# Minibinder variants against a Flavobacterium protein

The target was the carboxypeptidase regulatory-like domain-containing protein from Flavobacterium.

Target sequence: MKNFFPLLAFLVLGVFACDDDDDNINTQPCTDIVVPALKVVVVNAATQAAIGPGLTVTATDGSYIEELDYLPEMGEFRGVDERTGTYTITVTGAGYQPYASQPVNVTEDECHVITQTVNVALQPAD

Starting binder: QRRRRRARRRRYNRYEEYEDYRYDAYYYERKMNRLRRRYRRFLRGNGRYSRREREELREMRRRYRRYLRRYLELLEQQ

Computed backbone of the complex, before any changes:
């Protein structure tokens, strides 16, 4: 009967009583939109057809690891919202050779991260 | 006039990109759920956090607030 994470209380109380001193660097006027640091477009290298379902796309910056979301309406993967860093993108999936990118540097302006788009041609396994 | 045209073009390009980042409420609910799972990973430690871990916790809190604000705003429009 444990498993009682203070997660719910933390997230709820974090919104009300959170001590976020970093808010002192608010620049204005900035939009409230949430900007992904990374967009990844994946194609089959042999056919050039866009692919996505069934693939795992992961961004890694040192110990920070995040799996990106596939957005079928856009035909691409997105994530790492509002986080600067230097990321290696990995792509895996059944039927394909694994892929790893060169480092992708993400910086920001006074309001949001500057999104980096990575185009990946994923090689079929055979 | 020319300087204004150049500044307007730069803002327009990023503004068009931002239009693609407008998601529905379900998207932000999923993002919040994912952050809750990530936060649980930190709670399984001994409760003492390194400087890097504290920075990560602060970043997760900021992201959660952004998602929650967008989520509530979208629910209000319904």
């Amino acid at each position: 009967m444990k498993n009682f994470f203070p997660l719910l209380a933390f997230l709820v109380l974090g919104v009300f009583a959170c001590d976020d001193d970093d808010d002192n660097i608010n620049t204005q006027p900035c939009t409230d939109i949430v900007v992904p640091a990374l967009k990844v477009v994946v194609v089959n290298a042999a056919t050039q057809a866009a692919i996505g379902p069934g693939l795992t796309v992961t961004a890694t910056d040192g110990s920070y690891i995040e799996e990106l979301d596939y957005l079928p309406e856009m035909g691409e993967f997105r994530g790492v919202d509002e986080r600067t860093g230097t990321y290696t993108i990995t792509v895996t999936g059944a039927g394909y050779q694994p892929y790893a990118s060169q480092p992708v540097n993400v910086t920001e302006d006074e309001c949001h991260v500057i999104t980096q788009t990575v185009n990946v041609a994923l090689q079929p396994a055979d | 006039q020319r300087r204004r045209r150049r500044a307007r073009r730069r803002r327009y390009n990023r503004y068009e990109e931002y239009e693609d980042y407008r998601y529905d409420a379900y998207y932000y609910e999923r993002k919040m759920n994912r952050l809750r799972r990530r936060y649980r990973r930190f709670l399984r430690g001994n409760g003492r956090y390194s400087r890097r871990e504290r920075e990560e916790l602060r970043e997760m809190r900021r992201r959660y607030r952004r998602y929650l604000r967008r989520y509530l705003e979208l629910l209000e429009q319904q």

All structures and outcomes were computational predictions, not assay measurements.

## Variant 1: p.Arg61Glu

Arg61, in the binder's third helix, had no stable contact with the target. The model indicated improved binding for p.Arg61Glu, and this variant became the baseline. Glu61 made no stable contact either, and binder Glu59 lost its salt bridge to target Arg83, so the contacts did not explain the gain.

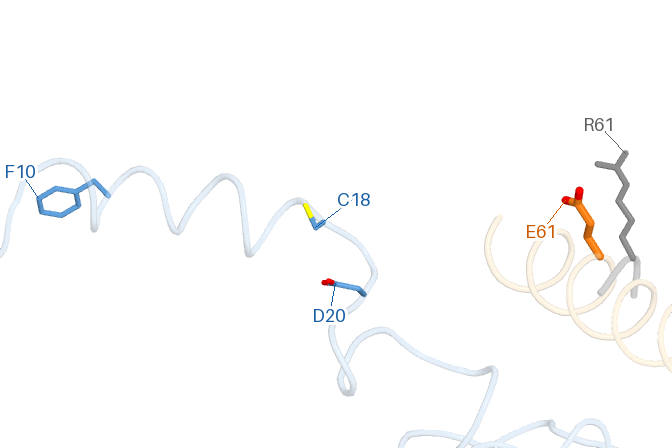
The p.Arg61Glu swap, with the old side chain gray, the new one orange, and target Phe10, Cys18 and Asp20 blue. Dashes in these pictures mark polar contacts in a single prediction; some don't hold up in repeat predictions, and the text doesn't count them.

## Variant 2: p.Glu17Lys + p.Tyr27Ser

Binder loop residue Glu17 hydrogen-bonded to target Thr115, while Tyr27 in helix 2 grazed target Asp81. Under these swaps, predicted affinity moved sharply downward. The binder could not be placed reliably, and neither the charge reversal nor the lost ring could be singled out.

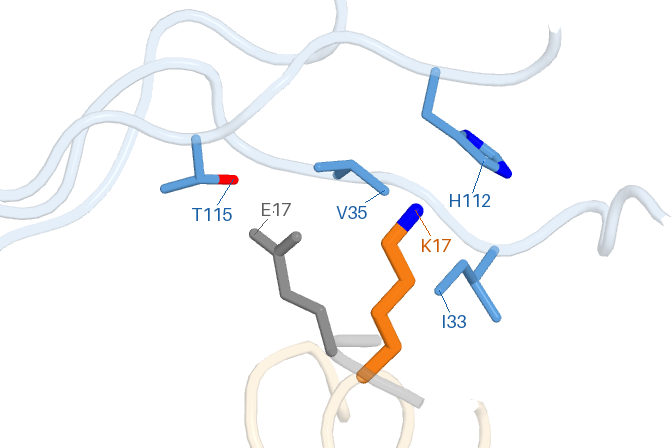
The p.Glu17Lys swap with target Ile33, Val35, His112 and Thr115.

## Variant 3: p.Tyr23Phe + p.Arg38Gln

Binder loop residue Tyr23 hydrogen-bonded to target Arg78. Arg38 in helix 2 lay against target Tyr64 and hydrogen-bonded to the backbone of target Ile65. Together, the swaps greatly decreased modelled affinity.

Phe23 rested on target Leu71 and Gln38 stayed against Tyr64, but both hydrogen bonds were gone. The binder shifted, and its loop lost further contacts with target Thr115, His112 and Arg78. Packing alone apparently did not replace the polar links.

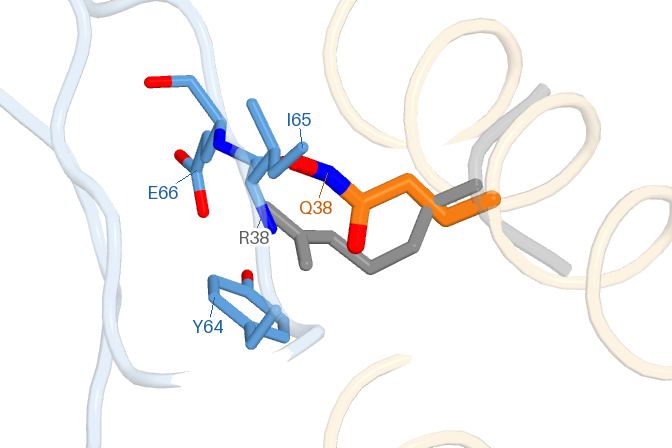
The p.Arg38Gln swap with target Tyr64, Ile65 and Glu66, the old binder superposed on the new pose.

## Variant 4: p.Asp20Tyr

Binder loop residue Asp20 made a backbone hydrogen bond to target Arg78. The predicted consequence for complex formation was a large loss, and no dependable pose emerged. Tyrosine has the same backbone groups, so the small acidic side chain may have mattered for loop shape or for complementing the nearby arginine.

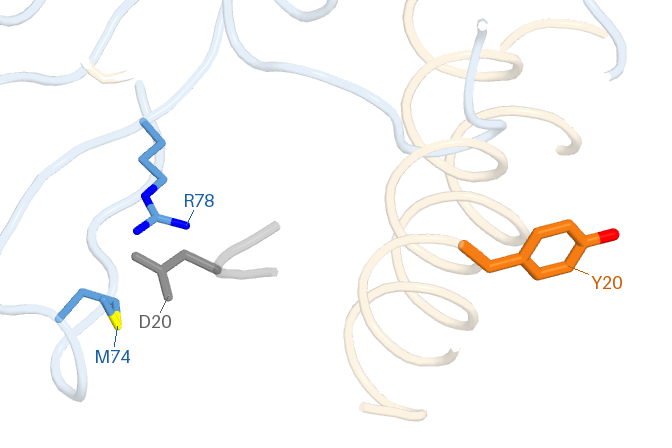
The p.Asp20Tyr swap, overlaid on the earlier pose, with target Met74 and Arg78.

## Variant 5: p.Glu19Asp

Glu19, in the binder loop, had no lasting target contact. The computed verdict on shortening it was destabilizing for binding.

Asp19 also lacked a partner, but the pose moved. Binder Tyr12 reached the backbone of target Pro29, and binder Tyr15 met target Ile33 and Asp109. Meanwhile, binder Glu17, Tyr18 and Asp20 lost target Thr115, His112 and Arg78, respectively, in what seemed an unfavorable exchange.

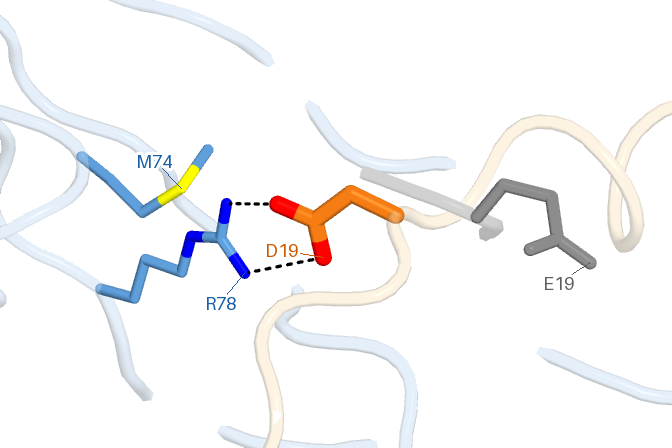
The p.Glu19Asp swap with target Met74 and Arg78.

## Variant 6: p.Glu17Met + p.Tyr21His

In the binder loop, Glu17 hydrogen-bonded to target Thr115, and Tyr21 nestled among target Ile33, Val35, Pro36, Lys39 and Arg78. The model reported severely impaired binding, with no trustworthy placement. The smaller, more polar histidine may have suited that largely nonpolar patch poorly, although its effect was inseparable from losing Glu17.

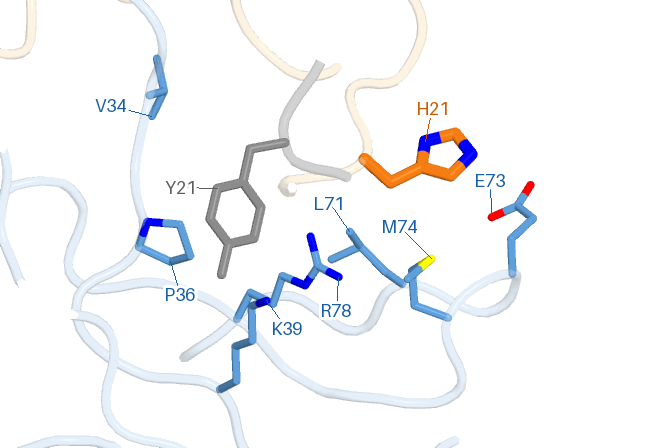
The p.Tyr21His swap with target residues including Pro36, Lys39 and Arg78.

## Variant 7: p.Glu56Tyr

Glu56 in binder helix 3 formed a salt bridge with target Arg83. Under this swap, expected affinity fell steeply and the pose became uncertain. A bulky neutral ring probably could not substitute for the charge pair.

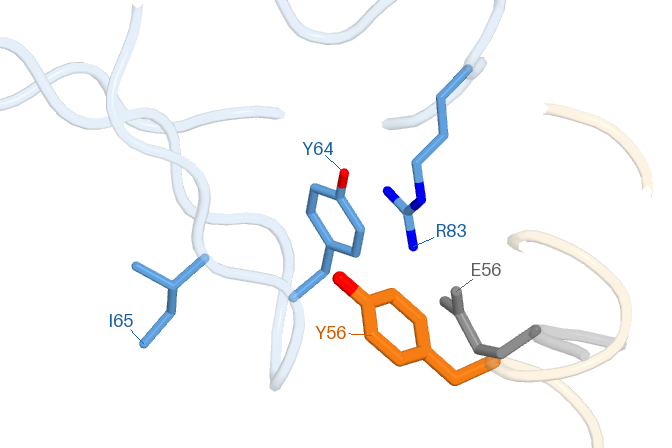
The p.Glu56Tyr swap, overlaid on the earlier pose, with target Tyr64, Ile65 and Arg83.

## Variant 8: p.Tyr27Leu

Tyr27 in binder helix 2 only brushed target Asp81. The change to leucine greatly decreased predicted affinity and left no reliable pose. So light a contact did not explain the loss. Since the serine-containing variant also fared badly, the ring may have helped shape the binder's contact surface.

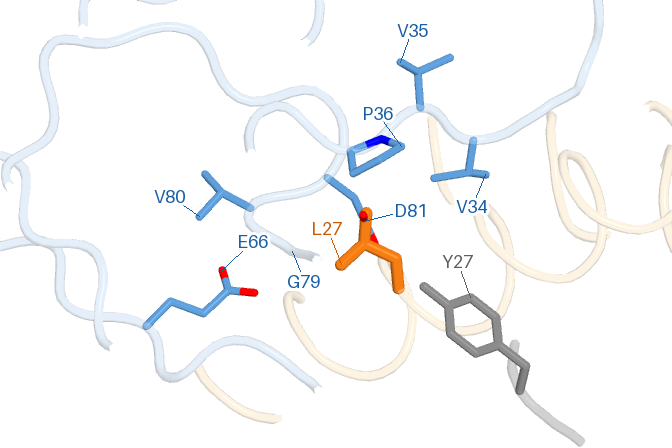
The p.Tyr27Leu swap, overlaid on the earlier pose, with target residues including Val34, Val80 and Asp81.

## Variant 9: p.Arg38Gln + p.Glu56Tyr

Binder Arg38 engaged target Tyr64 and Ile65, while binder Glu56 paired with target Arg83. The modelled consequence was a large loss in complex formation, without a credible pose. The p.Glu56Tyr swap had done this alone, so the result showed only that Gln38 offered no rescue.

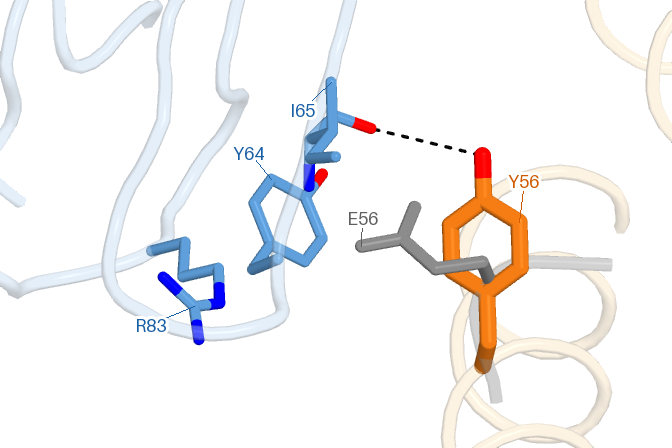
The p.Glu56Tyr swap with target Tyr64, Ile65 and Arg83.

## Variant 10: p.Glu19Asp + p.Arg70Gln

Binder Glu19 had no regular partner, and Arg70 in helix 3 leaned on target Asp32 and Ile33. The pair was predicted to stabilize binding, and both swaps entered the baseline.

Gln70 hydrogen-bonded to the backbone of target Asp32, while Asp19 remained unengaged. Binder Arg30 gained a salt bridge to target Asp69, and binder Arg66 a hydrogen bond to target His112. Because p.Glu19Asp alone had been unfavorable, the gain pointed to Gln70, whose shorter amide side chain plausibly fitted the target backbone better.

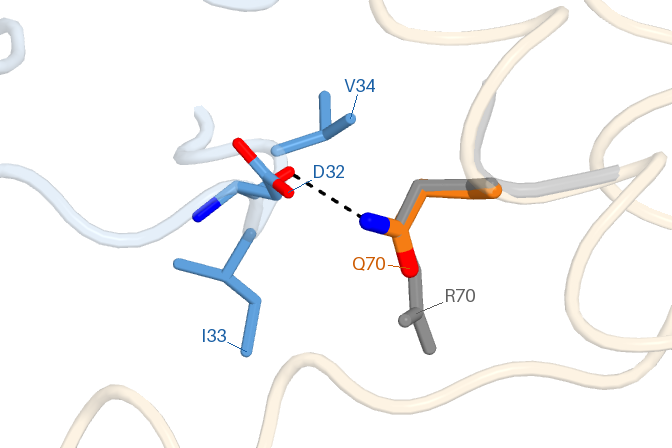
The p.Arg70Gln swap with target Asp32, Ile33 and Val34, the old binder superposed on the new pose.

## Variant 11: p.Arg14Lys + p.Arg65Asn

Binder loop residue Arg14 formed a salt bridge with target Asp109, whereas Arg65 in helix 3 had no persistent contact. Model output showed strongly impaired binding and no settled pose. Lysine kept the charge but perhaps missed arginine's bonding geometry. Alternatively, removing the charge at position 65 may have weakened attraction to this acidic target.

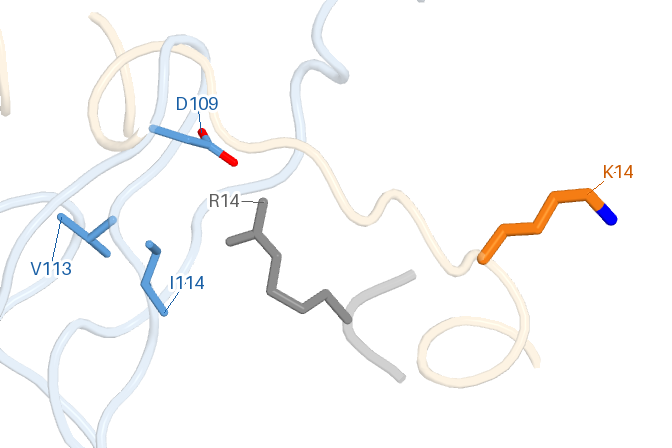
The p.Arg14Lys swap, overlaid on the earlier pose, with target Asp109, Val113 and Ile114.

## Variant 12: p.Gly47Ser + p.Arg65Glu

Neither Gly47, in a binder loop, nor Arg65 in helix 3 consistently touched the target. Under these swaps, computed affinity moved downward. The pose shifted, but neither new residue found a partner, leaving no direct explanation. Reduced loop flexibility and charge repulsion were both possible.

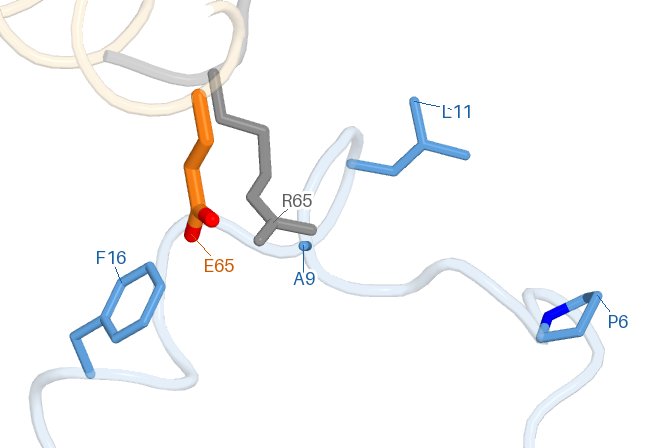
The p.Arg65Glu swap with target Pro6, Ala9, Leu11 and Phe16.

## Variant 13: p.Arg30Tyr

Arg30 in binder helix 2 held a salt bridge to target Asp69. Replacing it with tyrosine sharply decreased predicted affinity, and the binder's position became unclear. Losing a positive charge opposite the aspartate was the likely cause.

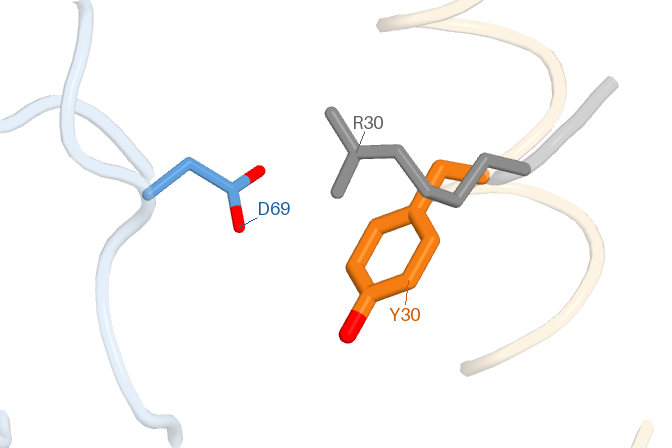
The p.Arg30Tyr swap, overlaid on the earlier pose, with target Asp69.

## Variant 14: p.Asp20Tyr + p.Arg36Ile

Binder Asp20 now rested on target Met74 and still made its backbone bond to target Arg78. Arg36 in helix 2 had no stable partner. The expected consequence for the complex was a large loss.

In a shifted pose, Tyr20 merely skimmed Met74. Binder Tyr23 gained target Glu73 and Met74, and binder Asp24 paired with target Arg78, but loop contacts with target Asp109, Thr115 and Ile33 disappeared. Variant 4 made Tyr20 the likelier cause.

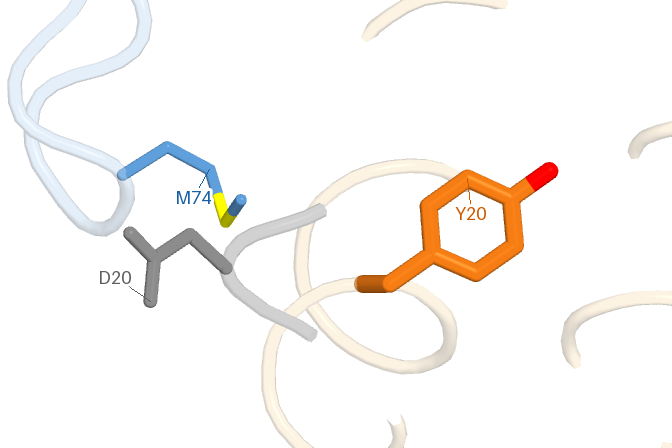
The p.Asp20Tyr swap with target Met74, the old binder superposed on the new pose.

## Variant 15: p.Glu59Ile + p.Glu73Lys

In binder helix 3, Glu59 lay against target Arg83, and Glu73 sat near the similarly charged target Asp32. The computed verdict was stabilizing for binding, and this variant became the baseline.

Ile59 kept the packing on Arg83, and Lys73 formed a salt bridge with Asp32. The binder shifted, its Arg62 engaging target Glu108 and the Glu82 backbone, and its Arg65 pairing with target Asp22. Binder Glu17, Tyr18 and Asp20 lost their respective contacts with target Thr115, His112 and Arg78. Turning repulsion into attraction plausibly helped, but neither swap was tested alone.

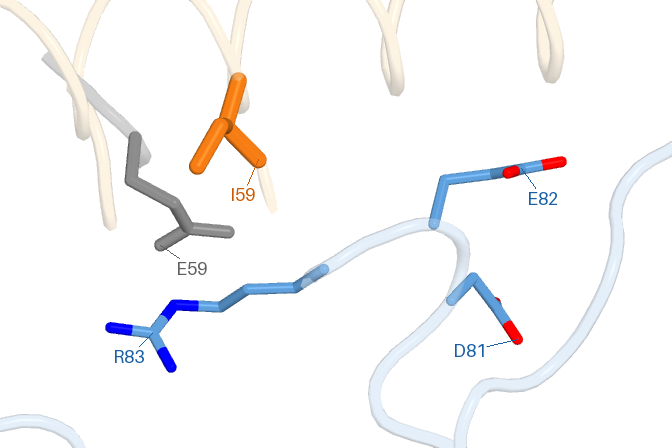
The p.Glu59Ile swap with target Asp81, Glu82 and Arg83.

## Variant 16: p.Arg36Ile

Arg36 in binder helix 2 still lacked a lasting contact. The model gave essentially unaltered binding, and the swap was not kept. Although the pose moved, Ile36 also stayed unengaged, consistent with Tyr20 having driven the loss in variant 14.

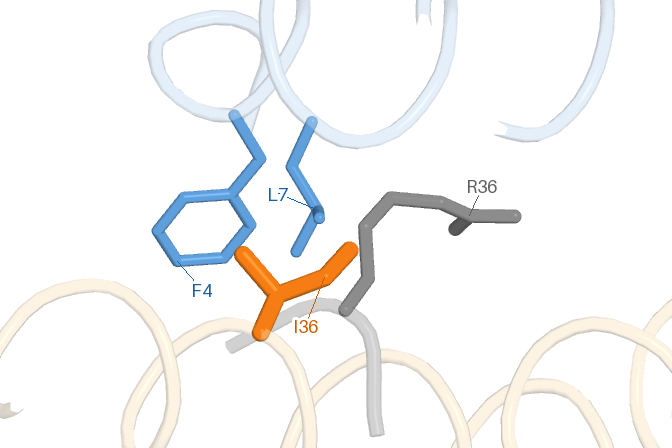
The p.Arg36Ile swap with target Phe4 and Leu7.

## The best design and what the predictions favored

Variant 15 was best overall and was predicted to bind far better than the starting design. It carried p.Glu19Asp + p.Glu59Ile + p.Arg61Glu + p.Arg70Gln + p.Glu73Lys, and its interface was modelled with confidence.

Final sequence: QRRRRRARRRRYNRYEEYDDYRYDAYYYERKMNRLRRRYRRFLRGNGRYSRREREELRIMERRYRRYLRQYLKLLEQQ

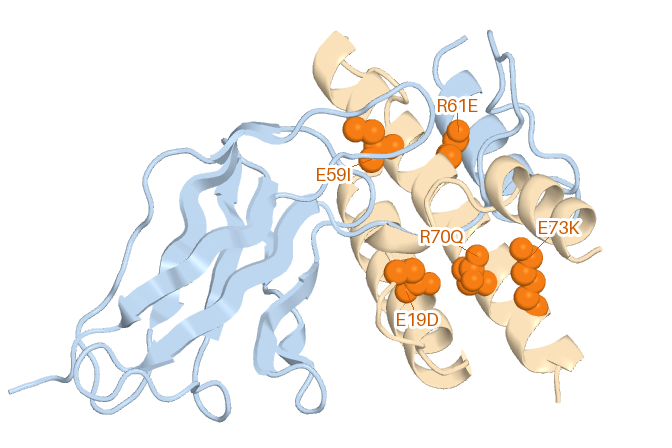
The final complex, with the target pale blue, the binder pale orange and side chains differing from the start as orange spheres.

The predictions favored basic side chains facing the target's acidic surface. In binder helix 2, Lys31 and Arg34 met target Asp69, with Lys31 also reaching target Asp81. In helix 3, Arg62, Arg63, Arg65, Arg66 and Lys73 paired with target Glu108, Glu66, Asp22, Glu82 and Asp32, respectively. Local fit still mattered: target Arg83 was served by the binder's acidic Glu56 and nonpolar Ile59, and neutral glutamine was preferred to arginine at binder position 70.

Binder tyrosines 15, 21, 23, 28, 39 and 67 supplied packing against target residues including Phe10, Ile33, Val34, Leu71 and Met74, and several added hydrogen bonds. Binder Arg38 likewise combined packing with a hydrogen bond. Many of these roles were seen only in the models' structures and were never probed by a single swap.

The predictions argued against tyrosine at binder positions 20, 30 and 56, leucine at 27, and removing the hydrogen bonds of Tyr23 and Arg38 together. Paired swaps involving Arg14, Glu17, Tyr21 or Arg65 were also disfavored, although their individual effects remained unresolved.